# Nanobody mutations at the CzcR interface

The target is the heavy metal resistance protein CzcR from Hyphomicrobiales.

Target sequence: MLRDENERLRARIDELEHALFRDVSLPIEWRLTVQEARVFGVLVTRSLATRTAILAALYDDLGRDQAEAKIADVFVCKIRKKLKPFGIEIHTRWGEGWYLDEDQRESLRQMLWRPQT

Starting nanobody, numbered sequentially rather than by an antibody scheme: QVQLVESGGGLVQPGGSLRLSCAASGFTFGANAMNWVRQPPGKGLEWVSGIQAFLNETTYADSVEGRFTIIRDNDKKMVYLQMTSLKTEDTAVYYCAREELRRRRRRRRRLLVEGQGTQVTVSS

Computed backbone of the complex, before any changes:
Amino acid sequence: MLRDENERLRARIDELEHALFRDVSLPIEWRLTVQEARVFGVLVTRSLATRTAILAALYDDLGRDQAEAKIADVFVCKIRKKLKPFGIEIHTRWGEGWYLDEDQRESLRQMLWRPQT
Amino acid sequence: QVQLVESGGGLVQPGGSLRLSCAASGFTFGANAMNWVRQPPGKGLEWVSGIQAFLNETTYADSVEGRFTIIRDNDKKMVYLQMTSLKTEDTAVYYCAREELRRRRRRRRRLLVEGQGTQVTVSS
Repeated sequence: MLRDENERLRARIDELEHALFRDVSLPIEWRLTVQEARVFGVLVTRSLATRTAILAALYDDLGRDQAEAKIADVFVCKIRKKLKPFGIEIHTRWGEGWYLDEDQRESLRQMLWRPQT
Repeated sequence: QVQLVESGGGLVQPGGSLRLSCAASGFTFGANAMNWVRQPPGKGLEWVSGIQAFLNETTYADSVEGRFTIIRDNDKKMVYLQMTSLKTEDTAVYYCAREELRRRRRRRRRLLVEGQGTQVTVSS
């Protein structure tokens, strides 16, 4: 009972943080496209970015054919290349998804959610 | 186990150049802003330069701006300080330092000096 409520609350927090992340300005130096920024948002707001979560973040404008299964991998590859010079490493958890080192994820969240004013 | 190992110091004439290196291990290097600080003879620590995580933004003390360049290499987990136009007042033990990772409720971030440093002596 308490364990199930904690999991539900954490999932709710993740959803709210991801929604709020859409208003966060990413550094222009990273040169992420709008869709790449959406995928990066999943990586920053969740401890594990599953393929399903990444596809959901991209779904608004994408079709639903078989090519969609590989789209998550393509975007992660593009983001990985663009962010490597800035010391951001995206790790693969085979069969499950992708993630950032927890210290790095937290440091990124603190940097990115700094007040604009 | 956190380790910061400075190297590349030495004796150089005024106007000369040196490049200092700092090898980092035992922590998530890419999550930390990195800095150089120095301790001149008989004095306390003095901040020299910093480089941010994630943005490669650099900052410099007024006394070294235009002469020193801080560089980080995240793949090699290295920080460098390229020093040119050295002056006798640059004589010091130089340390690299990592910035304490910010926690949501902490008000300040501290520079963590964890290495033995490298001696730079600028003398005729």

All structures and outcomes here are computed predictions that no experiment has verified.

## Beside the target's Pro27

Does the A31L, L55N mutant outperform the starting design?

Result: No, it is predicted to bind less well. In the starting binder, Ala31 rests against the target's Asp103 and Gln104, and Leu55 against its Pro27. The mutant has no reliable pose, so crowding at 31 and lost hydrophobic contact at 55 are only possible explanations.

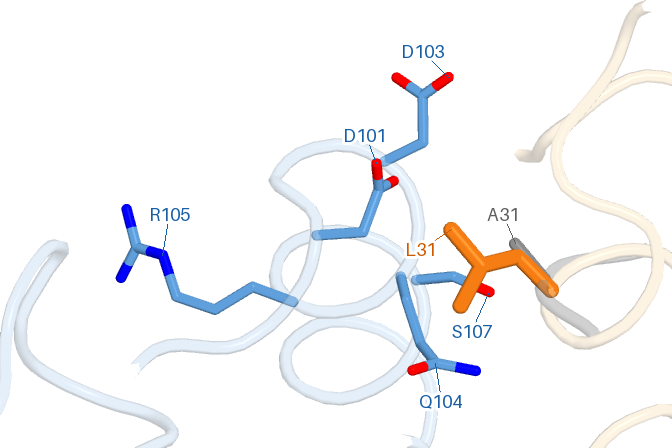
A31L overlaid on the earlier pose near target Asp103, Gln104 and Ser107, with the old side chain gray, the new one orange and target residues blue. Dashes in these pictures mark polar contacts in a single prediction; the text counts only contacts that most of the models share.

How do L55E and L101K affect recognition of the target?

Result: Predicted recognition suffers badly. Charged side chains replace the leucines that touch the target's Pro27 and Asp103. Glutamate is probably a poor partner for a nonpolar proline ring, but the mutant cannot be placed with confidence, and either mutation could be responsible.

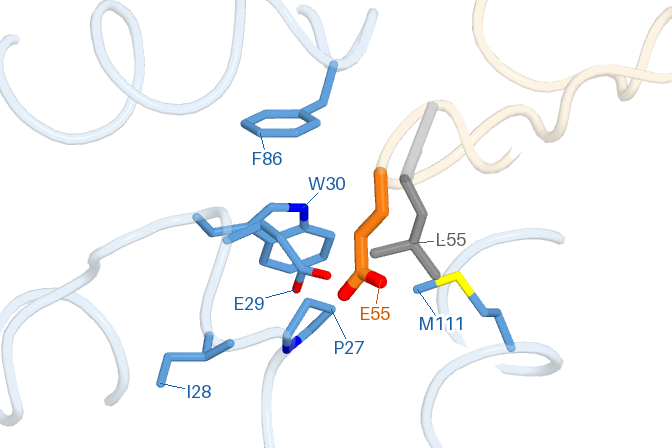
L55E overlaid on the earlier pose near target Pro27, Glu29 and Met111.

Would the T28N, L55H, R103K mutant bind more weakly or more strongly?

Result: More weakly, the prediction says, so the start remains the running best. There, binder Thr28 hydrogen-bonds to target Asp101, Leu55 meets target Pro27, and Arg103 only grazes target Gln110. The mutant's placement is too uncertain to show what the replacements do.

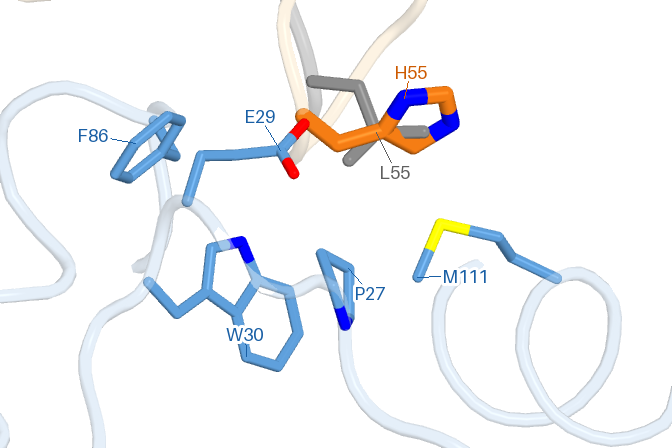
L55H with target Pro27, Glu29, Trp30 and Met111.

## Around the target's Gly87, Asp101 and Asp103

Does the T28S, G30N mutant bind more tightly than the running best?

Result: Yes, it is predicted to, and it becomes the running best. Binder Ser28 lies against target Asp103, giving up threonine's hydrogen bond to Asp101. Where glycine made scant contact, binder Asn30 hydrogen-bonds to the target's Glu89 and Gly87 backbone. These polar contacts may help, though neither mutation is tested alone.

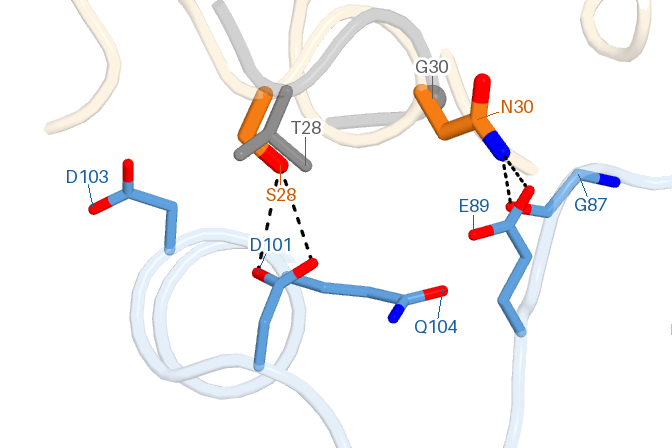
T28S and G30N with target Gly87, Glu89, Asp101 and Asp103.

Is N32Y a good or a bad idea for binding?

Result: A good one: predicted affinity rises, and the mutation is kept. Binder Asn32 had no lasting contact, whereas Tyr32 leans on target Asp103 and hydrogen-bonds to it. Tyrosine's longer reach probably helps, offering a ring for packing and a hydroxyl suited to a carboxylate. Binder Leu101 also gains contact with the target's Glu106 and Ser107, although some contacts elsewhere are lost.

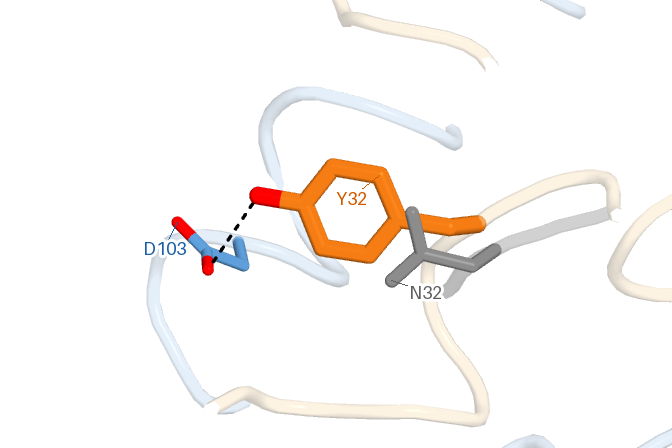
N32Y with target Asp103.

Is it fair to say that the S28G, R107G mutant outperforms the running best?

Result: No, it underperforms in the prediction. In the running best, binder Ser28 now hydrogen-bonds to target Asp101, and glycine loses that bond. Binder position 107 makes no stable contact either way. The missing hydroxyl is a plausible cause, although glycines can also loosen loops, and the bond to target Gln110 passes from binder Arg102 to Arg109.

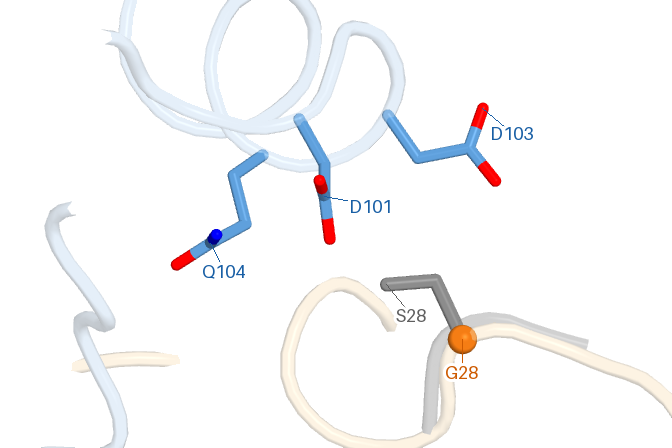
S28G with target Asp101, Asp103 and Gln104.

## From the target's Met111 to Gln104

What do N30G, A53P and L55V together do to recognition?

Result: Predicted recognition improves, and all three are carried forward. Binder Val55 touches the target's Met111 as well as Pro27, Pro53 brushes target Ser107 and Met111, and Asn56 gains a backbone hydrogen bond to target Glu29. Returning to glycine at 30 gives up the bond to target Gly87. A better-seated loop at 53–56 may outweigh that loss, but the credit cannot be divided.

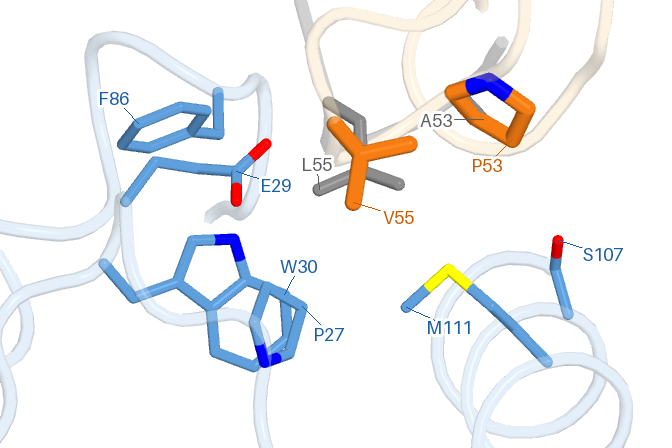
L55V and A53P with target Pro27, Glu29, Ser107 and Met111.

Would G30D with A31N weaken or strengthen binding?

Result: Binding is predicted to be far weaker. Binder Ala31 sits against the target's Asp103 and Gln104, with a backbone hydrogen bond to its Ser107. No dependable pose emerges for the mutant. Asparagine may fit poorly in alanine's place, or the new aspartate may be repelled by target Glu89.

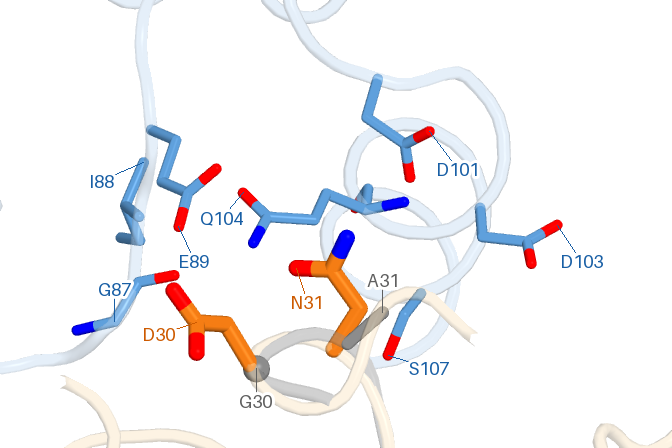
A31N and G30D overlaid on the earlier pose near target Glu89, Asp103 and Gln104.

Does the G30K, A31L mutant hold the target more tightly?

Result: No, modelled binding is weaker. Binder Lys30 forms a salt bridge with target Glu89, and Leu31 keeps alanine's contacts. However, binder Ser28 loses target Asp101, and Tyr32 loses target Asp103. The larger side chains may dislodge their neighbours, costing more than the new contacts supply.

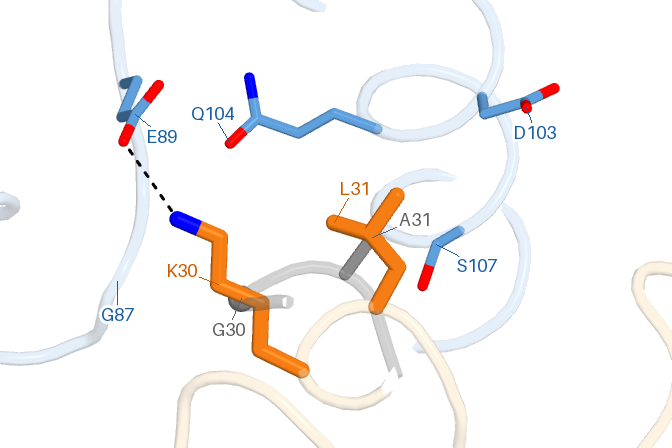
A31L and G30K with target Glu89, Asp103, Gln104 and Ser107.

A31L with Y32R: good or bad for binding?

Result: Bad; predicted binding drops steeply. The mutations replace the small alanine and the tyrosine that both lie against target Asp103. Arginine could in principle pair with that aspartate, but there is no trustworthy pose to show such a pairing or to explain the drop.

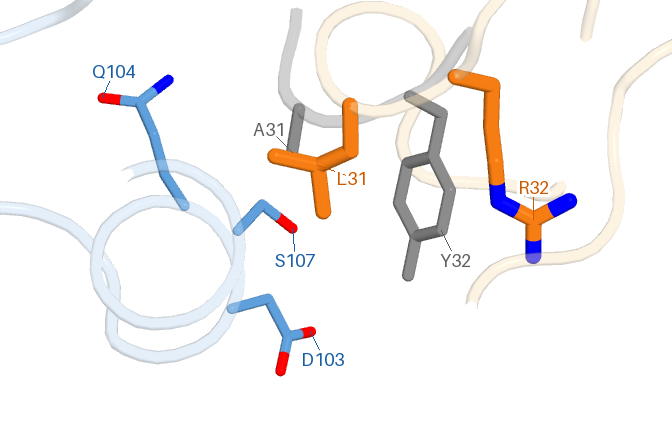
A31L and Y32R with target Asp103, Gln104 and Ser107.

## Along the target helix near Gln110

Does the R102N mutant outperform the running best?

Result: No, predicted performance is on par, and Arg102 stays. Binder Asn102 keeps the backbone hydrogen bond to target Gln110 and removes a positive charge near target Arg114. This suggests that the repulsion costs little and that the backbone bond does not depend on arginine.

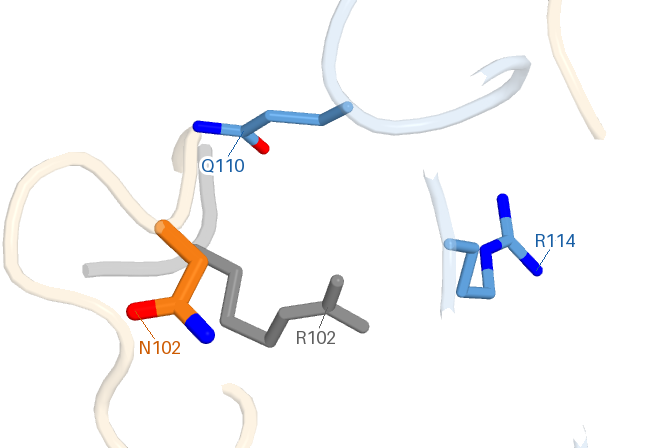
R102N with target Gln110 and Arg114.

How does recognition respond to E100K and L101R?

Result: It is predicted to suffer. Binder position 100 has no persistent target contact with either charge. Arg101 forms a salt bridge with target Asp103, replacing leucine's packing against the target's Glu106 and Ser107. That may be a poor trade, since charged groups must shed water to pair, though the charge reversal at 100 could also act indirectly.

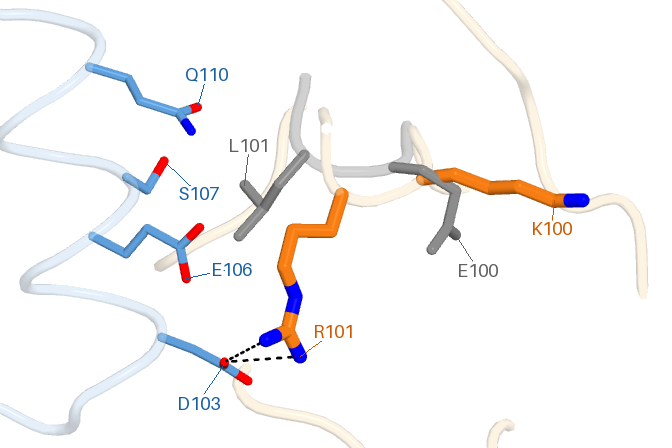
L101R and E100K with target Asp103, Glu106 and Ser107.

## The binder loops at 28–32 and 53–56

Would the Y32V, V55I mutant bind more weakly or more strongly?

Result: Much more weakly, by prediction. Binder Ile55 keeps valine's contacts with the target's Pro27 and Met111, but Val32 loses tyrosine's hold on target Asp103. Binder Leu101 also trades target Glu106 for Asp103. Losing the tyrosine looks the likelier cause, though this pair does not isolate it.

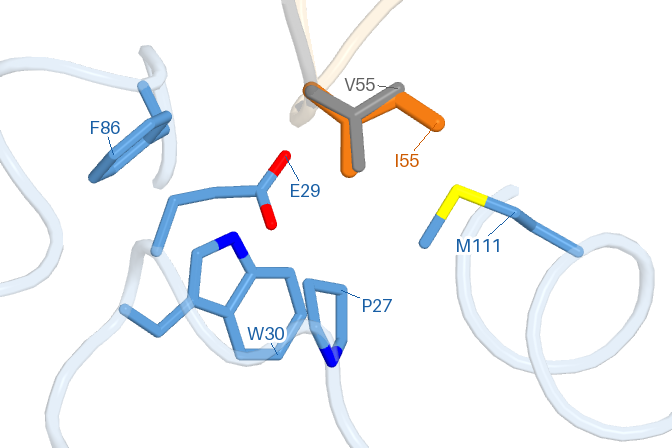
V55I with target Pro27, Trp30 and Met111.

Do G30S, A31Q and Y32R together tighten binding?

Result: No, computed binding is far weaker. Binder Gln31 hydrogen-bonds to the backbone of target Gln104, but Ser30 finds no regular partner, and Arg32 loses target Asp103 and merely skims Ser107. The pose shifts, separating binder Ser28 from target Asp101. New contacts, including a salt bridge from binder Glu57 to target Arg114, apparently fail to compensate.

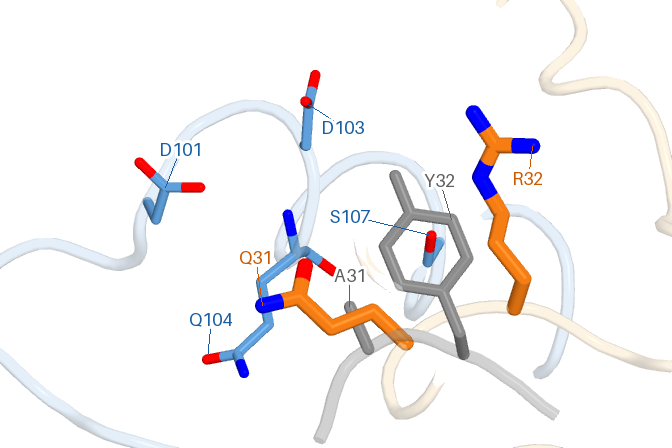
A31Q and Y32R with target Asp101, Asp103, Gln104 and Ser107.

Is G30S alone a good or a bad idea?

Result: Neither, really. Predicted binding holds steady, and Gly30 stays. Binder Ser30 hydrogen-bonds to the target's Gln104 and Gly87 backbone, both of which glycine hardly reaches. These bonds may simply replace ones made with water, leaving little net gain.

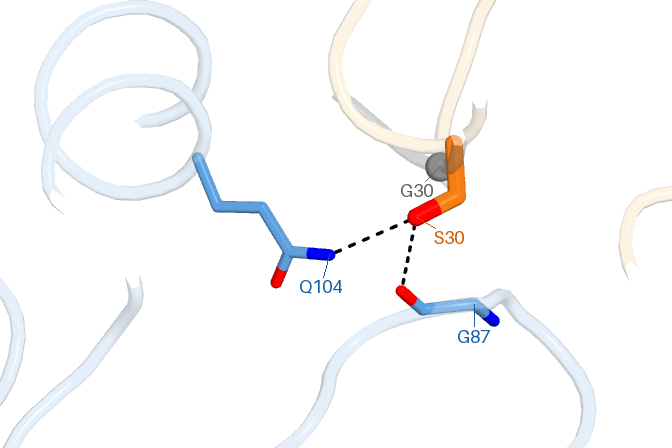
G30S with target Gly87 and Gln104.

Can the N56H mutant be said to outperform the running best?

Result: No, the two are predicted to be about level, and Asn56 stays. Binder His56 retains the backbone bond to target Glu29, adds further hydrogen bonding to it, and rests against both it and target Phe86. The contacts do not explain why this brings no benefit.

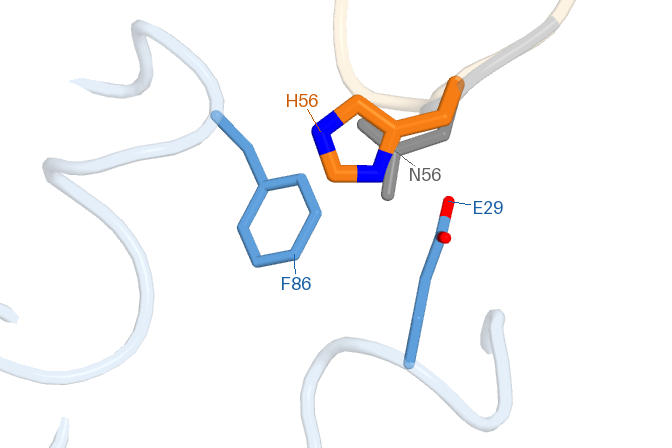
N56H with target Glu29 and Phe86.

What effect do F54G, V55L and L101P have on recognition?

Result: Predicted recognition falls sharply. Binder Phe54 normally nestles among the target's Ile88, Gln104, Ser107, Leu108 and Met111, with a backbone hydrogen bond to its Trp30. Glycine would leave this largely hydrophobic site empty, while proline at 101 could distort another binder loop. Leucine at 55 was tolerated earlier. With no reliable pose for the mutant, these explanations remain inferences.

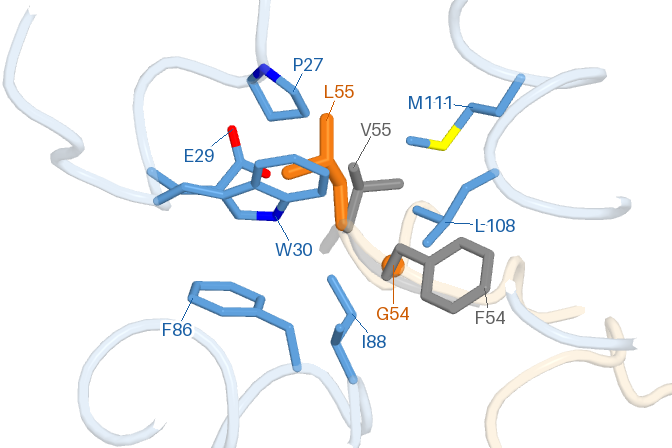
F54G and V55L overlaid on the earlier pose near target Pro27, Trp30, Ile88, Leu108 and Met111.

Would G30I make binding weaker or stronger?

Result: Far weaker, according to the prediction. Binder Ile30 presses against target Glu89, whereas glycine only brushed the target's Gly87 and Gln104. A branched hydrophobic side chain offers a carboxylate no polar partner and may also strain the loop. Since serine is tolerated, both size and chemistry probably matter here.

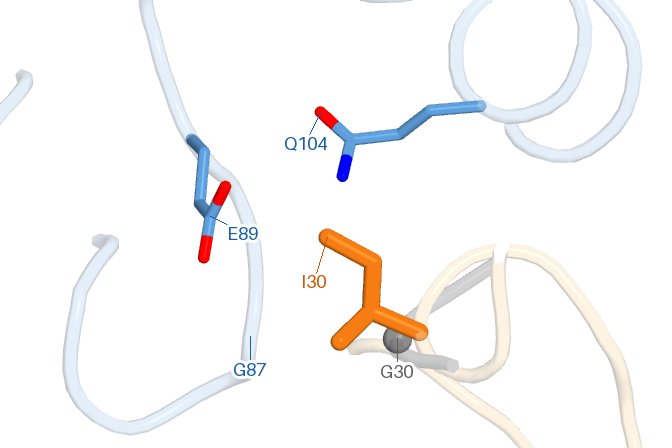
G30I with target Gly87, Glu89 and Gln104.

## The whole interface

The best design overall carries T28S, N32Y, A53P and L55V, with position 30 back at its original glycine. It is predicted to bind far better than the start, and its interface is modelled with moderate confidence.

Final sequence: QVQLVESGGGLVQPGGSLRLSCAASGFSFGAYAMNWVRQPPGKGLEWVSGIQPFVNETTYADSVEGRFTIIRDNDKKMVYLQMTSLKTEDTAVYYCAREELRRRRRRRRRLLVEGQGTQVTVSS

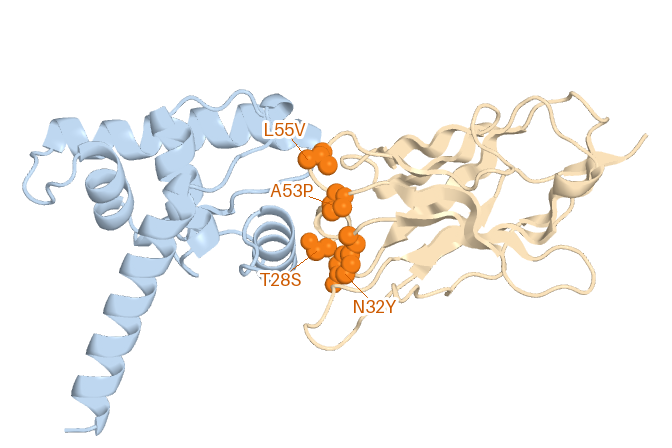
The final complex, with the target pale blue, the binder pale orange and the side chains that differ from the start as orange spheres.

The predictions favor a binder that pairs a hydrophobic anchor with well-placed hydrogen bonds. Aromatic Phe54 fills the site around the target's Ile88, Leu108 and Met111, and compact, nonpolar Val55, next to Pro53, covers target Pro27. Binder Tyr32 engages target Asp103 and is the only improvement traced to a single mutation. Small, polar Ser28 bonds to target Asp101, while the binder's Ala31 and Leu101 supply nonpolar packing along the target helix.

Binder positions 56 and 102 make backbone hydrogen bonds and tolerate the replacements tried. Position 30 accepts glycine or serine, but isoleucine is strongly disfavored. On the less direct evidence of combined mutations, the predictions also argue against enlarging Ala31, putting polar or charged residues at 55, and replacing Tyr32, Phe54 or Leu101. They favor preserving these contacts over adding salt bridges at their expense.